Target, a helix-turn-helix transcriptional regulator from Listeria: MSDLSIGKTVKMYRIQKRWSQSMLCDKSGVPQTTISGIENKNVMPSLIIAKKLADALGVTTDDLLREAQTT
Starting antibody Fv, heavy chain (HC) then light chain (LC): VH: QVQLVQSGAEVKKPGSSVKVSCKASGYTFTRFYINWVRQAPGQGLEWMGRVDPHNGGTDYAEKFKKRVTITADKSTSTAYMELSSLRSEDTAVYYCARRKRGKLALTYWGQGTLVTVSS VL: EIVLTQSPDFQSVTPKEKVTITCSANSAIQLVYWYQQKPDQSPKLWVHGTDKLESGVPSRFSGSGSGTDFTLTINSLEAEDAATYYCHHDDGRTQTFGGGTKVEIK

Predicted starting complex, target first:
């Protein structure tokens, strides 16, 4: 988990919710193209974007942006 | 190992407030929401709200929004739930709970704290 | 806001018989979680993401559903399965539990 990029982490939680990128866009207010850039190209989001994604996914920004915890 | 240990049972009078604590150990406290869920005797589970221990941000269920305050103290790795203007209907077991990393459901639960509201 | 309605509230079932518990949402949702709770104990996560059994959950349990209707099934009831079962939905900001289904051995 400490090696997961933010893009892989966002995708992991989105998939667990069974959401498309379009649905994450709807839930977070983050444009789908931005989500794709984060997930597929590991573009580091701004703090505002990271918080929007975290809120929609139901995780903290610290969990989304930081290295893994014990399971 | 992850543990959530709650404060002991309380007996309160109507109109007063209660503050239940939840001491976390076995993980980095600031990385996960602490959720509060209550259960009245013989009734179902009700989600009350949660706190992000990193920044103190909260989300509250509409039913409790005007009466609940959920906080976290990073220095002691302890979350608190305070419910004000208590009524007999608030008699319940109060649980703290957190998700497991990589999952989105509530995996770790405290032992529960019985709060009894009676005159 | 999502409301989850479970049915039945209570069922008493002969050992080895099938148990079916339903959870209905007031509008379409992608998934639910299931919890088992025994008297005087904290709830336990039982099924993750509608149909993924948690570690240690017997294979006689299964979860299914989509849209507004979700089901937890116990194919052959054992004494240790007597408990109350709750469905749960998390929309990211707020969370909702169903009212619970209490299962007893007849």
């Amino acid at each position: 988990m400490s090696d997961l990029s933010i893009g892989k982490t966002v995708k992991m939680y989105r998939i667990q919710k069974r959401w498309s990128q379009s649905m994450l866009c709807d839930k977070s207010g983050v444009p789908q193209t931005t989500i794709s850039g984060i997930e597929n190209k590991n573009v580091m989001p701004s703090l505002i974007i990271a918080k929007k994604l975290a809120d929609a996914l139901g995780v903290t920004t610290d969990d989304l942006l930081r290295e893994a915890q014990t399971t | 190992q992850v543990q959530l240990v709650q404060s002991g049972a309380e007996v309160k009078k109507p109109g007063s407030s209660v503050k239940v604590s939840c001491k976390a150990s076995g993980y980095t406290f600031t990385r996960f929401y602490i959720n509060w869920v209550r259960q009245a005797p013989g009734q179902g589970l009700e989600w009350m709200g949660r706190v992000d221990p990193h920044n103190g941000g909260t989300d509250y269920a509409e039913k409790f929004k005007k009466r609940v305050t959920i906080t976290a103290d990073k220095s002691t790795s302890t979350a608190y739930m305070e419910l004000s203007s208590l009524r007999s209907e608030d008699t319940a077991v109060y649980y703290c709970a957190r998700r497991k990393r990589g999952k989105l459901a509530l995996t770790y639960w405290g032992q529960g704290t019985l709060v009894t509201v009676s005159s | 806001e999502i409301v989850l309605t479970q049915s039945p509230d209570f069922q008493s079932v002969t050992p080895k018989e099938k148990v079916t518990i339903t959870c209905s949402a007031n509008s379409a949702i992608q998934l639910v979680y299931w919890y088992q709770q025994k008297p005087d104990q904290s709830p336990k996560l039982w099924v993750h993401g509608t149909d993924k059994l948690e570690s240690g959950v017997p294979s006689r349990f299964s979860g299914s559903g989509s849209g507004t209707d979700f089901t937890l099934t116990i194919n052959s009831l054992e004494a240790e399965d007597a408990a109350t079962y709750y469905c749960h939905h998390d929309d990211g900001r707020t969370q909702t539990f169903g009212g619970g289904t209490k299962v007893e051995i007849k």

Proteins of this family typically bind DNA. Residues are numbered sequentially along each chain shown. The increases, decreases and null effects described here are all computational estimates, as are the structures; nothing has been measured.

The modelled site combines helical target residues, among them Y13, Q16, K17, D55, D63 and R66, with loop residues such as L4, R18, W19, V59 and T60. It is strongly charged: D55, D62, D63 and E67 are acidic, while K17, R18, K51 and R66 are basic. Y13, M12, M23 and V59 add aromatic or greasy surface.

In the starting design, HC R99 in CDR-H3 hydrogen-bonds to target Y13, packs against Y13 and V59, and forms a salt bridge with D63. Nearby, HC L104 lies against Y13 and K17, and the backbone of HC G102 hydrogen-bonds to Y13 and Q16. HC R31, Y33 and D52 gather around T60. On the other chain, LC D51 pairs with R18 and LC R93 with D55, while LC Q30 and L31 cover W19, K17 and R18. This design is the first reference.

**Variant 1: HC T28N, HC K100A, LC R93N**

This variant combines HC T28N in CDR-H1, HC K100A in CDR-H3 and LC R93N in CDR-L3. It ranks far worse than the reference, which stays unchanged. HC positions 28 and 100 have no steady target contact before or after. At LC position 93, arginine packs on target D55 and forms a salt bridge with it; asparagine does neither. Asparagine is shorter and uncharged, so the lost pairing may contribute, but three mutations arrive together and the drop cannot be assigned to one.

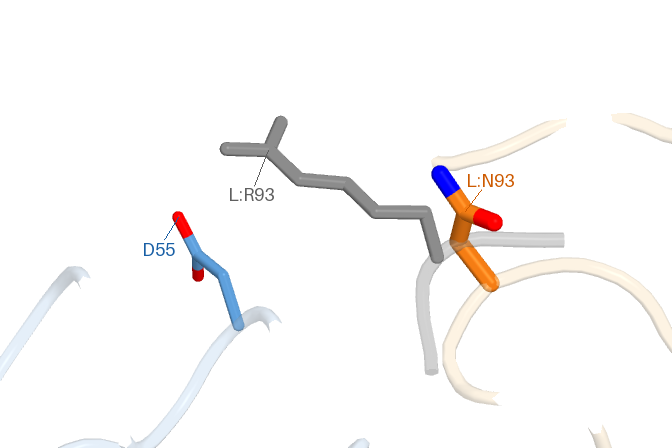
LC R93N beside target residue D55, with the old side chain in gray, the new one in orange and the target in blue. Throughout, dashed lines are the polar contacts of just the one model drawn; a bond that most other predictions lack is treated as absent in the text.

**Variant 2: HC T28Y, HC G102F, LC D90E**

Here HC T28Y, HC G102F and LC D90E are introduced together. The variant comes out ahead in the prediction, and all three mutations carry forward into the new reference. HC F102 packs on target L4 and M12 while keeping the backbone hydrogen bonds to Y13 and Q16 that G102 makes. LC D90 contacts K17 through a backbone hydrogen bond; E90 instead forms a salt bridge with it. HC T30, itself unchanged, gains a hydrogen bond to D62, and HC Y28 makes no steady contact. New apolar contact and a charge pair are both plausible sources of the gain, but this variant does not separate them.

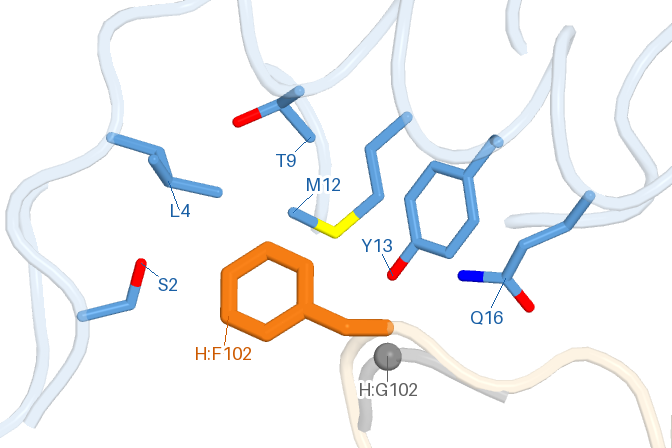
HC G102F near target residues L4, M12, Y13 and Q16.

**Variant 3: HC R99H**

A single mutation, HC R99H, changes the centre of CDR-H3. Predicted affinity is much lower, so the reference keeps R99. That arginine hydrogen-bonds to target Y13, packs on Y13 and V59, and pairs with D63. The model of the histidine variant is too uncertain for its contacts to be read. One inference is that histidine, smaller and less reliably charged than arginine, cannot replace this set of interactions.

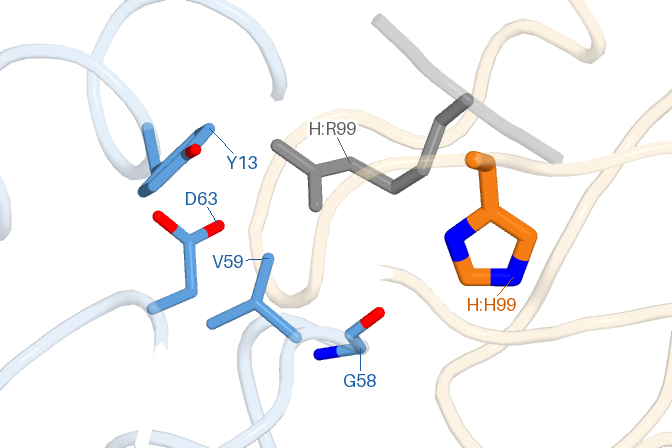
HC R99H, laid onto the earlier design's pose, near target residues Y13, V59 and D63.

**Variant 4: HC R99G, HC F102G, HC K103L**

Three CDR-H3 mutations, HC R99G, HC F102G and HC K103L, are made at once. The modelled interface deteriorates severely, and none of them is kept. In the reference, R99 engages target Y13, V59 and D63, F102 packs on L4 and M12, and K103 only grazes Y13 and Q16. No trustworthy placement emerges for the variant, so there are no new contacts to compare. Glycine has no side chain with which to replace those of R99 and F102, which may matter, but the share of each mutation is unresolved.

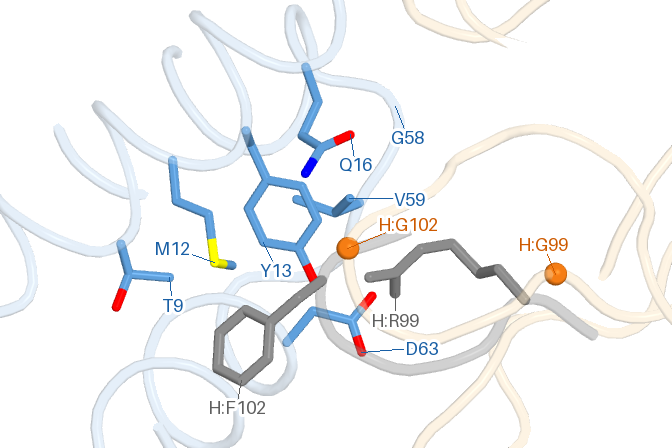
HC R99G and HC F102G near target residues M12, Y13, V59 and D63.

**Variant 5: HC L104I**

HC L104I exchanges one branched aliphatic side chain for another in CDR-H3. Its predicted binding is essentially level with the reference, which keeps leucine. Both residues pack on target Y13 and K17. Their similar size and greasiness probably explain the neutral result.

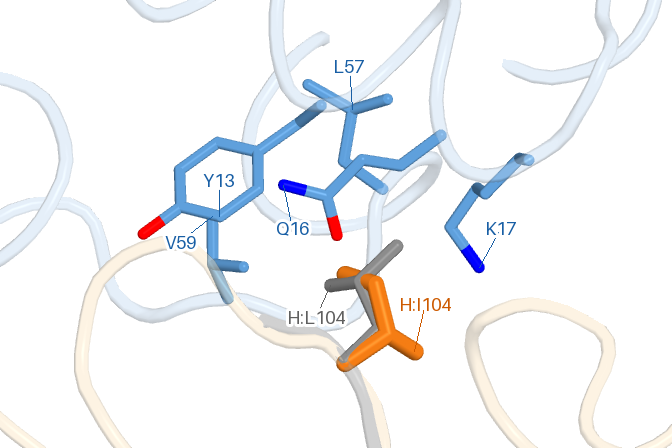
HC L104I near target residues Y13, K17 and V59.

**Variant 6: HC Y28T**

HC Y28T restores the original threonine in CDR-H1 while leaving F102 and LC E90 in place. The prediction barely moves, and the reference retains Y28. Neither side chain makes a steady target contact, although HC R31 now packs on D62. A residue that touches little has little to lose, which fits the result. It also suggests that Y28 alone does not account for the gain seen when it was introduced.

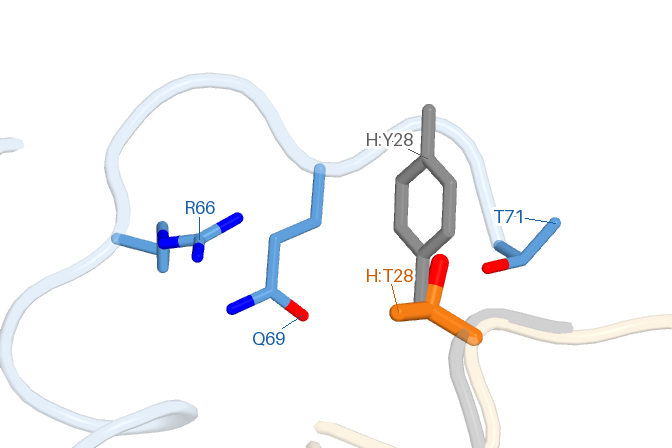
HC Y28T near target residues R66, Q69 and T71.

**Variant 7: HC R31P, LC G49E, LC D91E**

This variant carries HC R31P in CDR-H1, LC G49E in CDR-L2 and LC D91E in CDR-L3. It ranks worse than the reference, and all three mutations are dropped. HC P31 keeps the backbone hydrogen bond to target T60 and packs on D62, D63 and R66. LC E49 retains the backbone hydrogen bond to R18 and adds packing on Q16, while LC E91 forms a salt bridge with K27, where D91 had only slight contact with K17 and A56. Elsewhere, HC Y28 reaches R66, HC H54 reaches D62, and the backbone of HC L104 hydrogen-bonds to Q16. On contacts alone this looks richer, so they do not explain the decline.

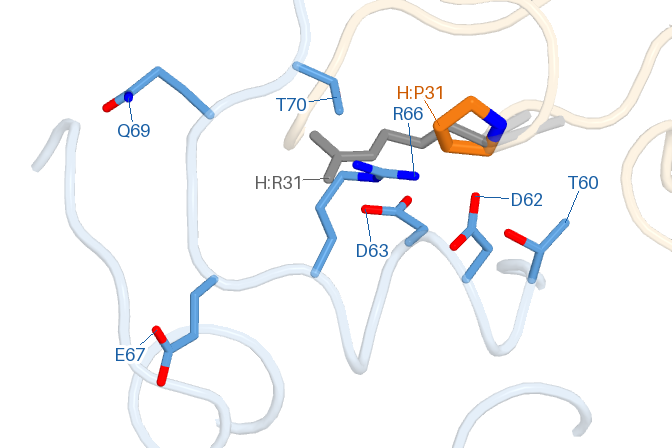
HC R31P near target residues T60, D62, D63 and R66.

**Variant 8: HC D52E, HC L104R, LC L31A**

HC D52E in CDR-H2, HC L104R in CDR-H3 and LC L31A in CDR-L1 are combined. The variant falls far behind in the prediction, and the reference stands. HC E52 still packs on target T60 and adds a salt bridge with K51. HC R104 loses the packing on Y13, sits close to the like-charged K17, and hydrogen-bonds to the backbone of L57. LC A31 no longer covers K17 and R18. HC R99 also stops packing on Y13, and LC R93 stops packing on D55. Placing a positive charge near K17 and trimming a greasy side chain could both be harmful, but the combination does not show which matters more.

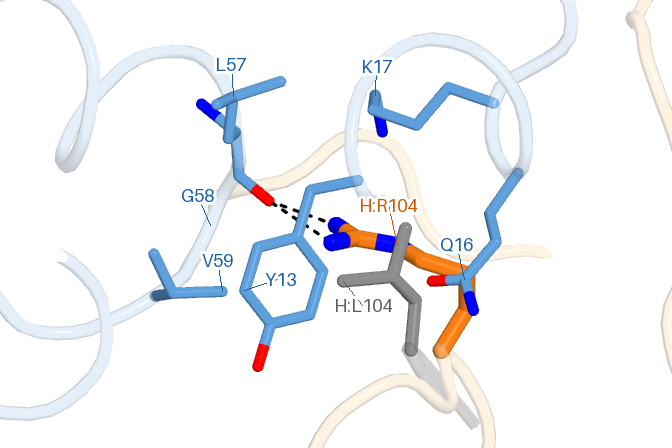
HC L104R near target residues Y13, Q16, K17 and L57.

**Variant 9: HC F102G**

HC F102G returns this CDR-H3 position to glycine, alone this time. Predicted affinity is about the same, and F102 stays in the reference. The phenylalanine's packing on target L4 and M12 disappears, while the backbone hydrogen bonds to Y13 and Q16 persist; LC R93 also stops packing on D55. The retained backbone contacts may be enough to hold the prediction steady. The aromatic ring is therefore not an established source of the earlier improvement.

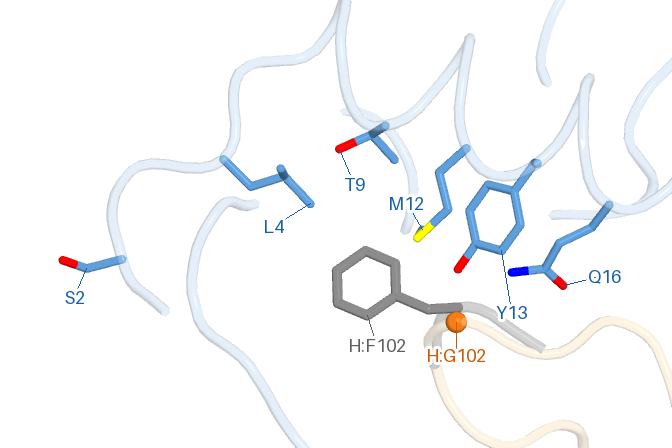
HC F102G near target residues L4, M12, Y13 and Q16.

**Variant 10: HC R101Y**

HC R101Y replaces a charged CDR-H3 side chain with an aromatic one. The mutation is predicted to diminish binding, so R101 remains. The arginine forms a salt bridge with target D63 and hydrogen-bonds to that residue's backbone. Tyrosine makes only glancing contact with D63, A68, T70 and T71. Losing a positive charge opposite an acidic residue is the likely reason.

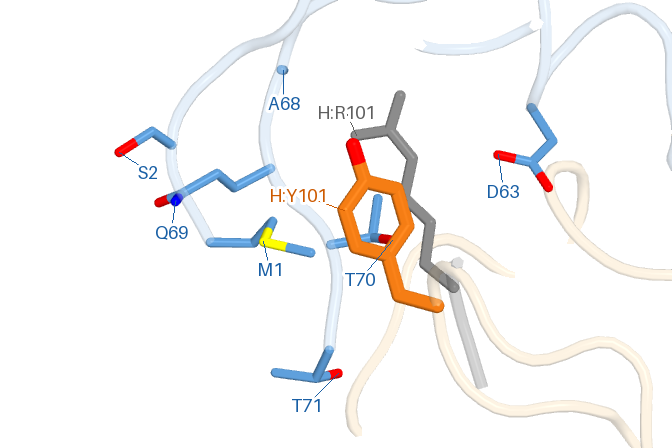
HC R101Y near target residues D63, A68, T70 and T71.

**Variant 11: LC R93H**

LC R93H tests another side chain at this CDR-L3 position. It ranks on a par with the reference, which keeps arginine. R93 packs on target D55 and pairs with it, but also lies near the like-charged K51. H93 keeps the packing without the salt bridge. The pairing with D55 therefore seems dispensable in the prediction, perhaps because the remaining contact suffices.

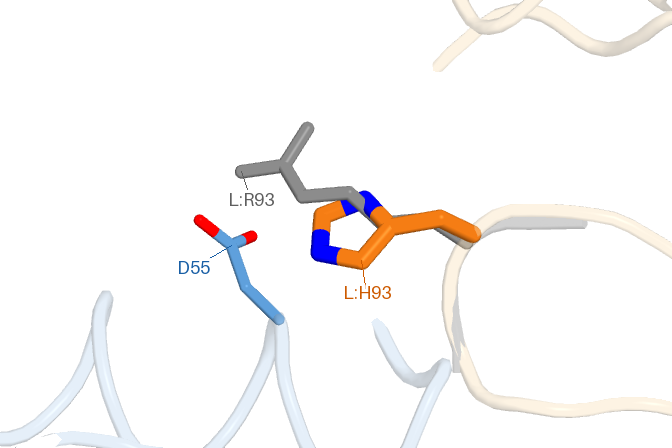
LC R93H near target residue D55.

**Variant 12: HC K103R**

HC K103R swaps one positively charged side chain for another in CDR-H3. The modelled interface neither improves nor deteriorates appreciably, and K103 is retained. Both residues only skim target Y13 and Q16, although HC Y28 now packs on T70. Preserved charge at a lightly used position fits the flat result.

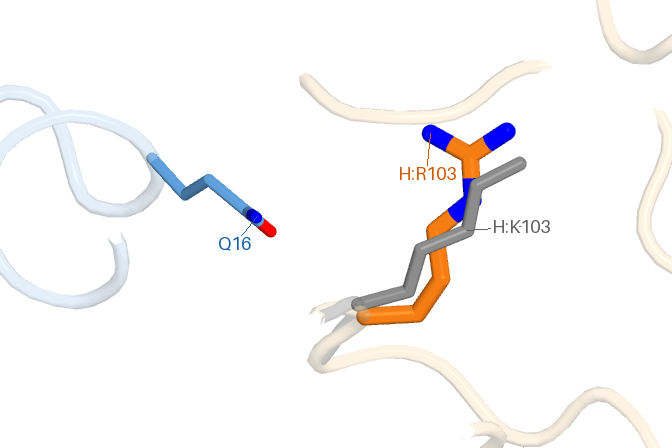
HC K103R near target residue Q16.

**Variant 13: HC D52E**

HC D52E lengthens an acidic side chain in CDR-H2. Predicted binding is nearly unchanged, and D52 stays. Both residues pack on target T60, and E52 adds a salt bridge with K51. That extra pairing brings no visible benefit, perhaps because it is exposed to water. On its own, the mutation also does not reproduce the large drop of the earlier combination that contained it.

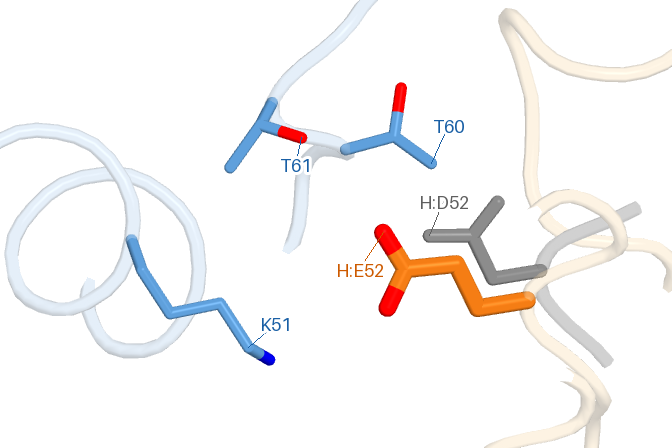
HC D52E near target residues K51 and T60.

**Variant 14: LC Q30K**

LC Q30K puts a positive charge into CDR-L1. The variant is predicted to perform much like the reference, which keeps glutamine. Q30 packs on target M23; K30 does so too and also packs on R18. Any benefit of the added contact may be offset by bringing two positive charges together.

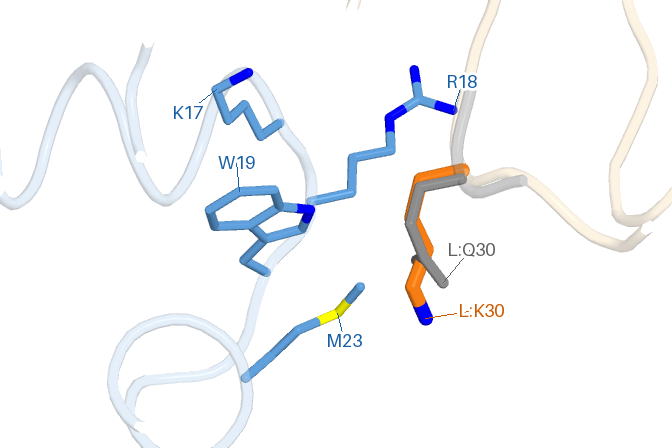
LC Q30K near target residues R18 and M23.

**Variant 15: HC R99Y**

HC R99Y places an aromatic side chain at the centre of CDR-H3. It is predicted to boost binding, and Y99 enters the reference. The arginine's salt bridge with target D63 and its contacts with Y13 are gone. Tyrosine instead packs on V59 and D63, hydrogen-bonds to D63, and hydrogen-bonds to the backbone of T60. Around it, HC Y28 packs on R66, F32 on D63, and F102 on T9. A side chain that is both aromatic and able to hydrogen-bond seems to suit this mixed surface better than a charge alone.

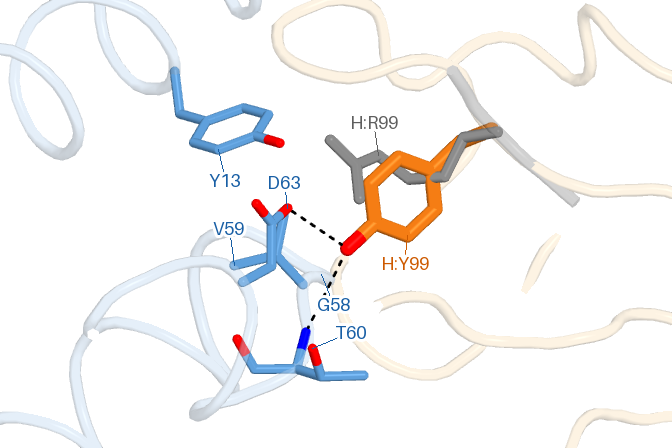
HC R99Y near target residues Y13, V59, T60 and D63.

**Final design**

The last reference is the best design overall, and it ranks better than the starting antibody. It differs by four mutations: HC T28Y, HC R99Y, HC G102F and LC D90E.

Final design, heavy chain then light chain: VH: QVQLVQSGAEVKKPGSSVKVSCKASGYYFTRFYINWVRQAPGQGLEWMGRVDPHNGGTDYAEKFKKRVTITADKSTSTAYMELSSLRSEDTAVYYCARYKRFKLALTYWGQGTLVTVSS VL: EIVLTQSPDFQSVTPKEKVTITCSANSAIQLVYWYQQKPDQSPKLWVHGTDKLESGVPSRFSGSGSGTDFTLTINSLEAEDAATYYCHHEDGRTQTFGGGTKVEIK

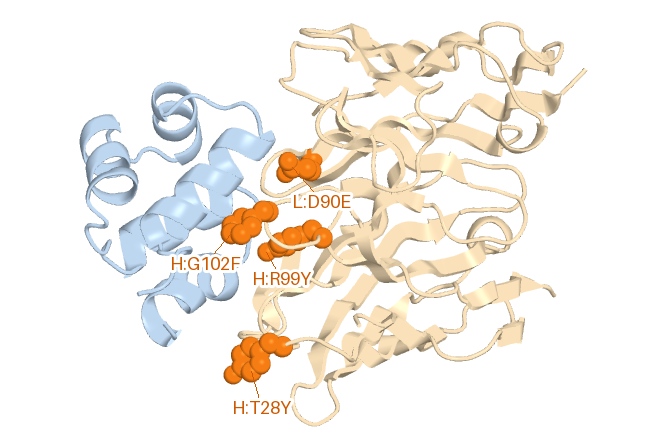
The whole final complex, with the target in pale blue, the binder in pale orange, and the side chains that differ from the start as orange spheres.

**What this target wants from a binder**

The predictions place most of the leverage in CDR-H3. At HC position 99, facing target V59, T60 and D63, they favor tyrosine over arginine, and arginine over histidine. At HC 101, they favor arginine, whose positive charge answers D63, over tyrosine. HC 104 accepts leucine or isoleucine against Y13 and K17; arginine there appears only in a failed combination, so avoiding it is a caution rather than a rule.

Other positions are more forgiving. Tyrosine or threonine at HC 28, phenylalanine or glycine at HC 102, lysine or arginine at HC 103, and aspartate or glutamate at HC 52 score alike when exchanged singly. The same holds for glutamine or lysine at LC 30 and arginine or histidine at LC 93. These equivalences were tested before Y99 was present and may not all carry over.

LC E90, opposite K17, belongs to an improved combination but is never tested alone. The losses involving HC R31P, LC L31A and LC R93N are likewise shared with other mutations. The broader lesson is that added contacts do not guarantee a better prediction: what the predictions favor is a well-matched side chain at the few sensitive positions, above all around D63.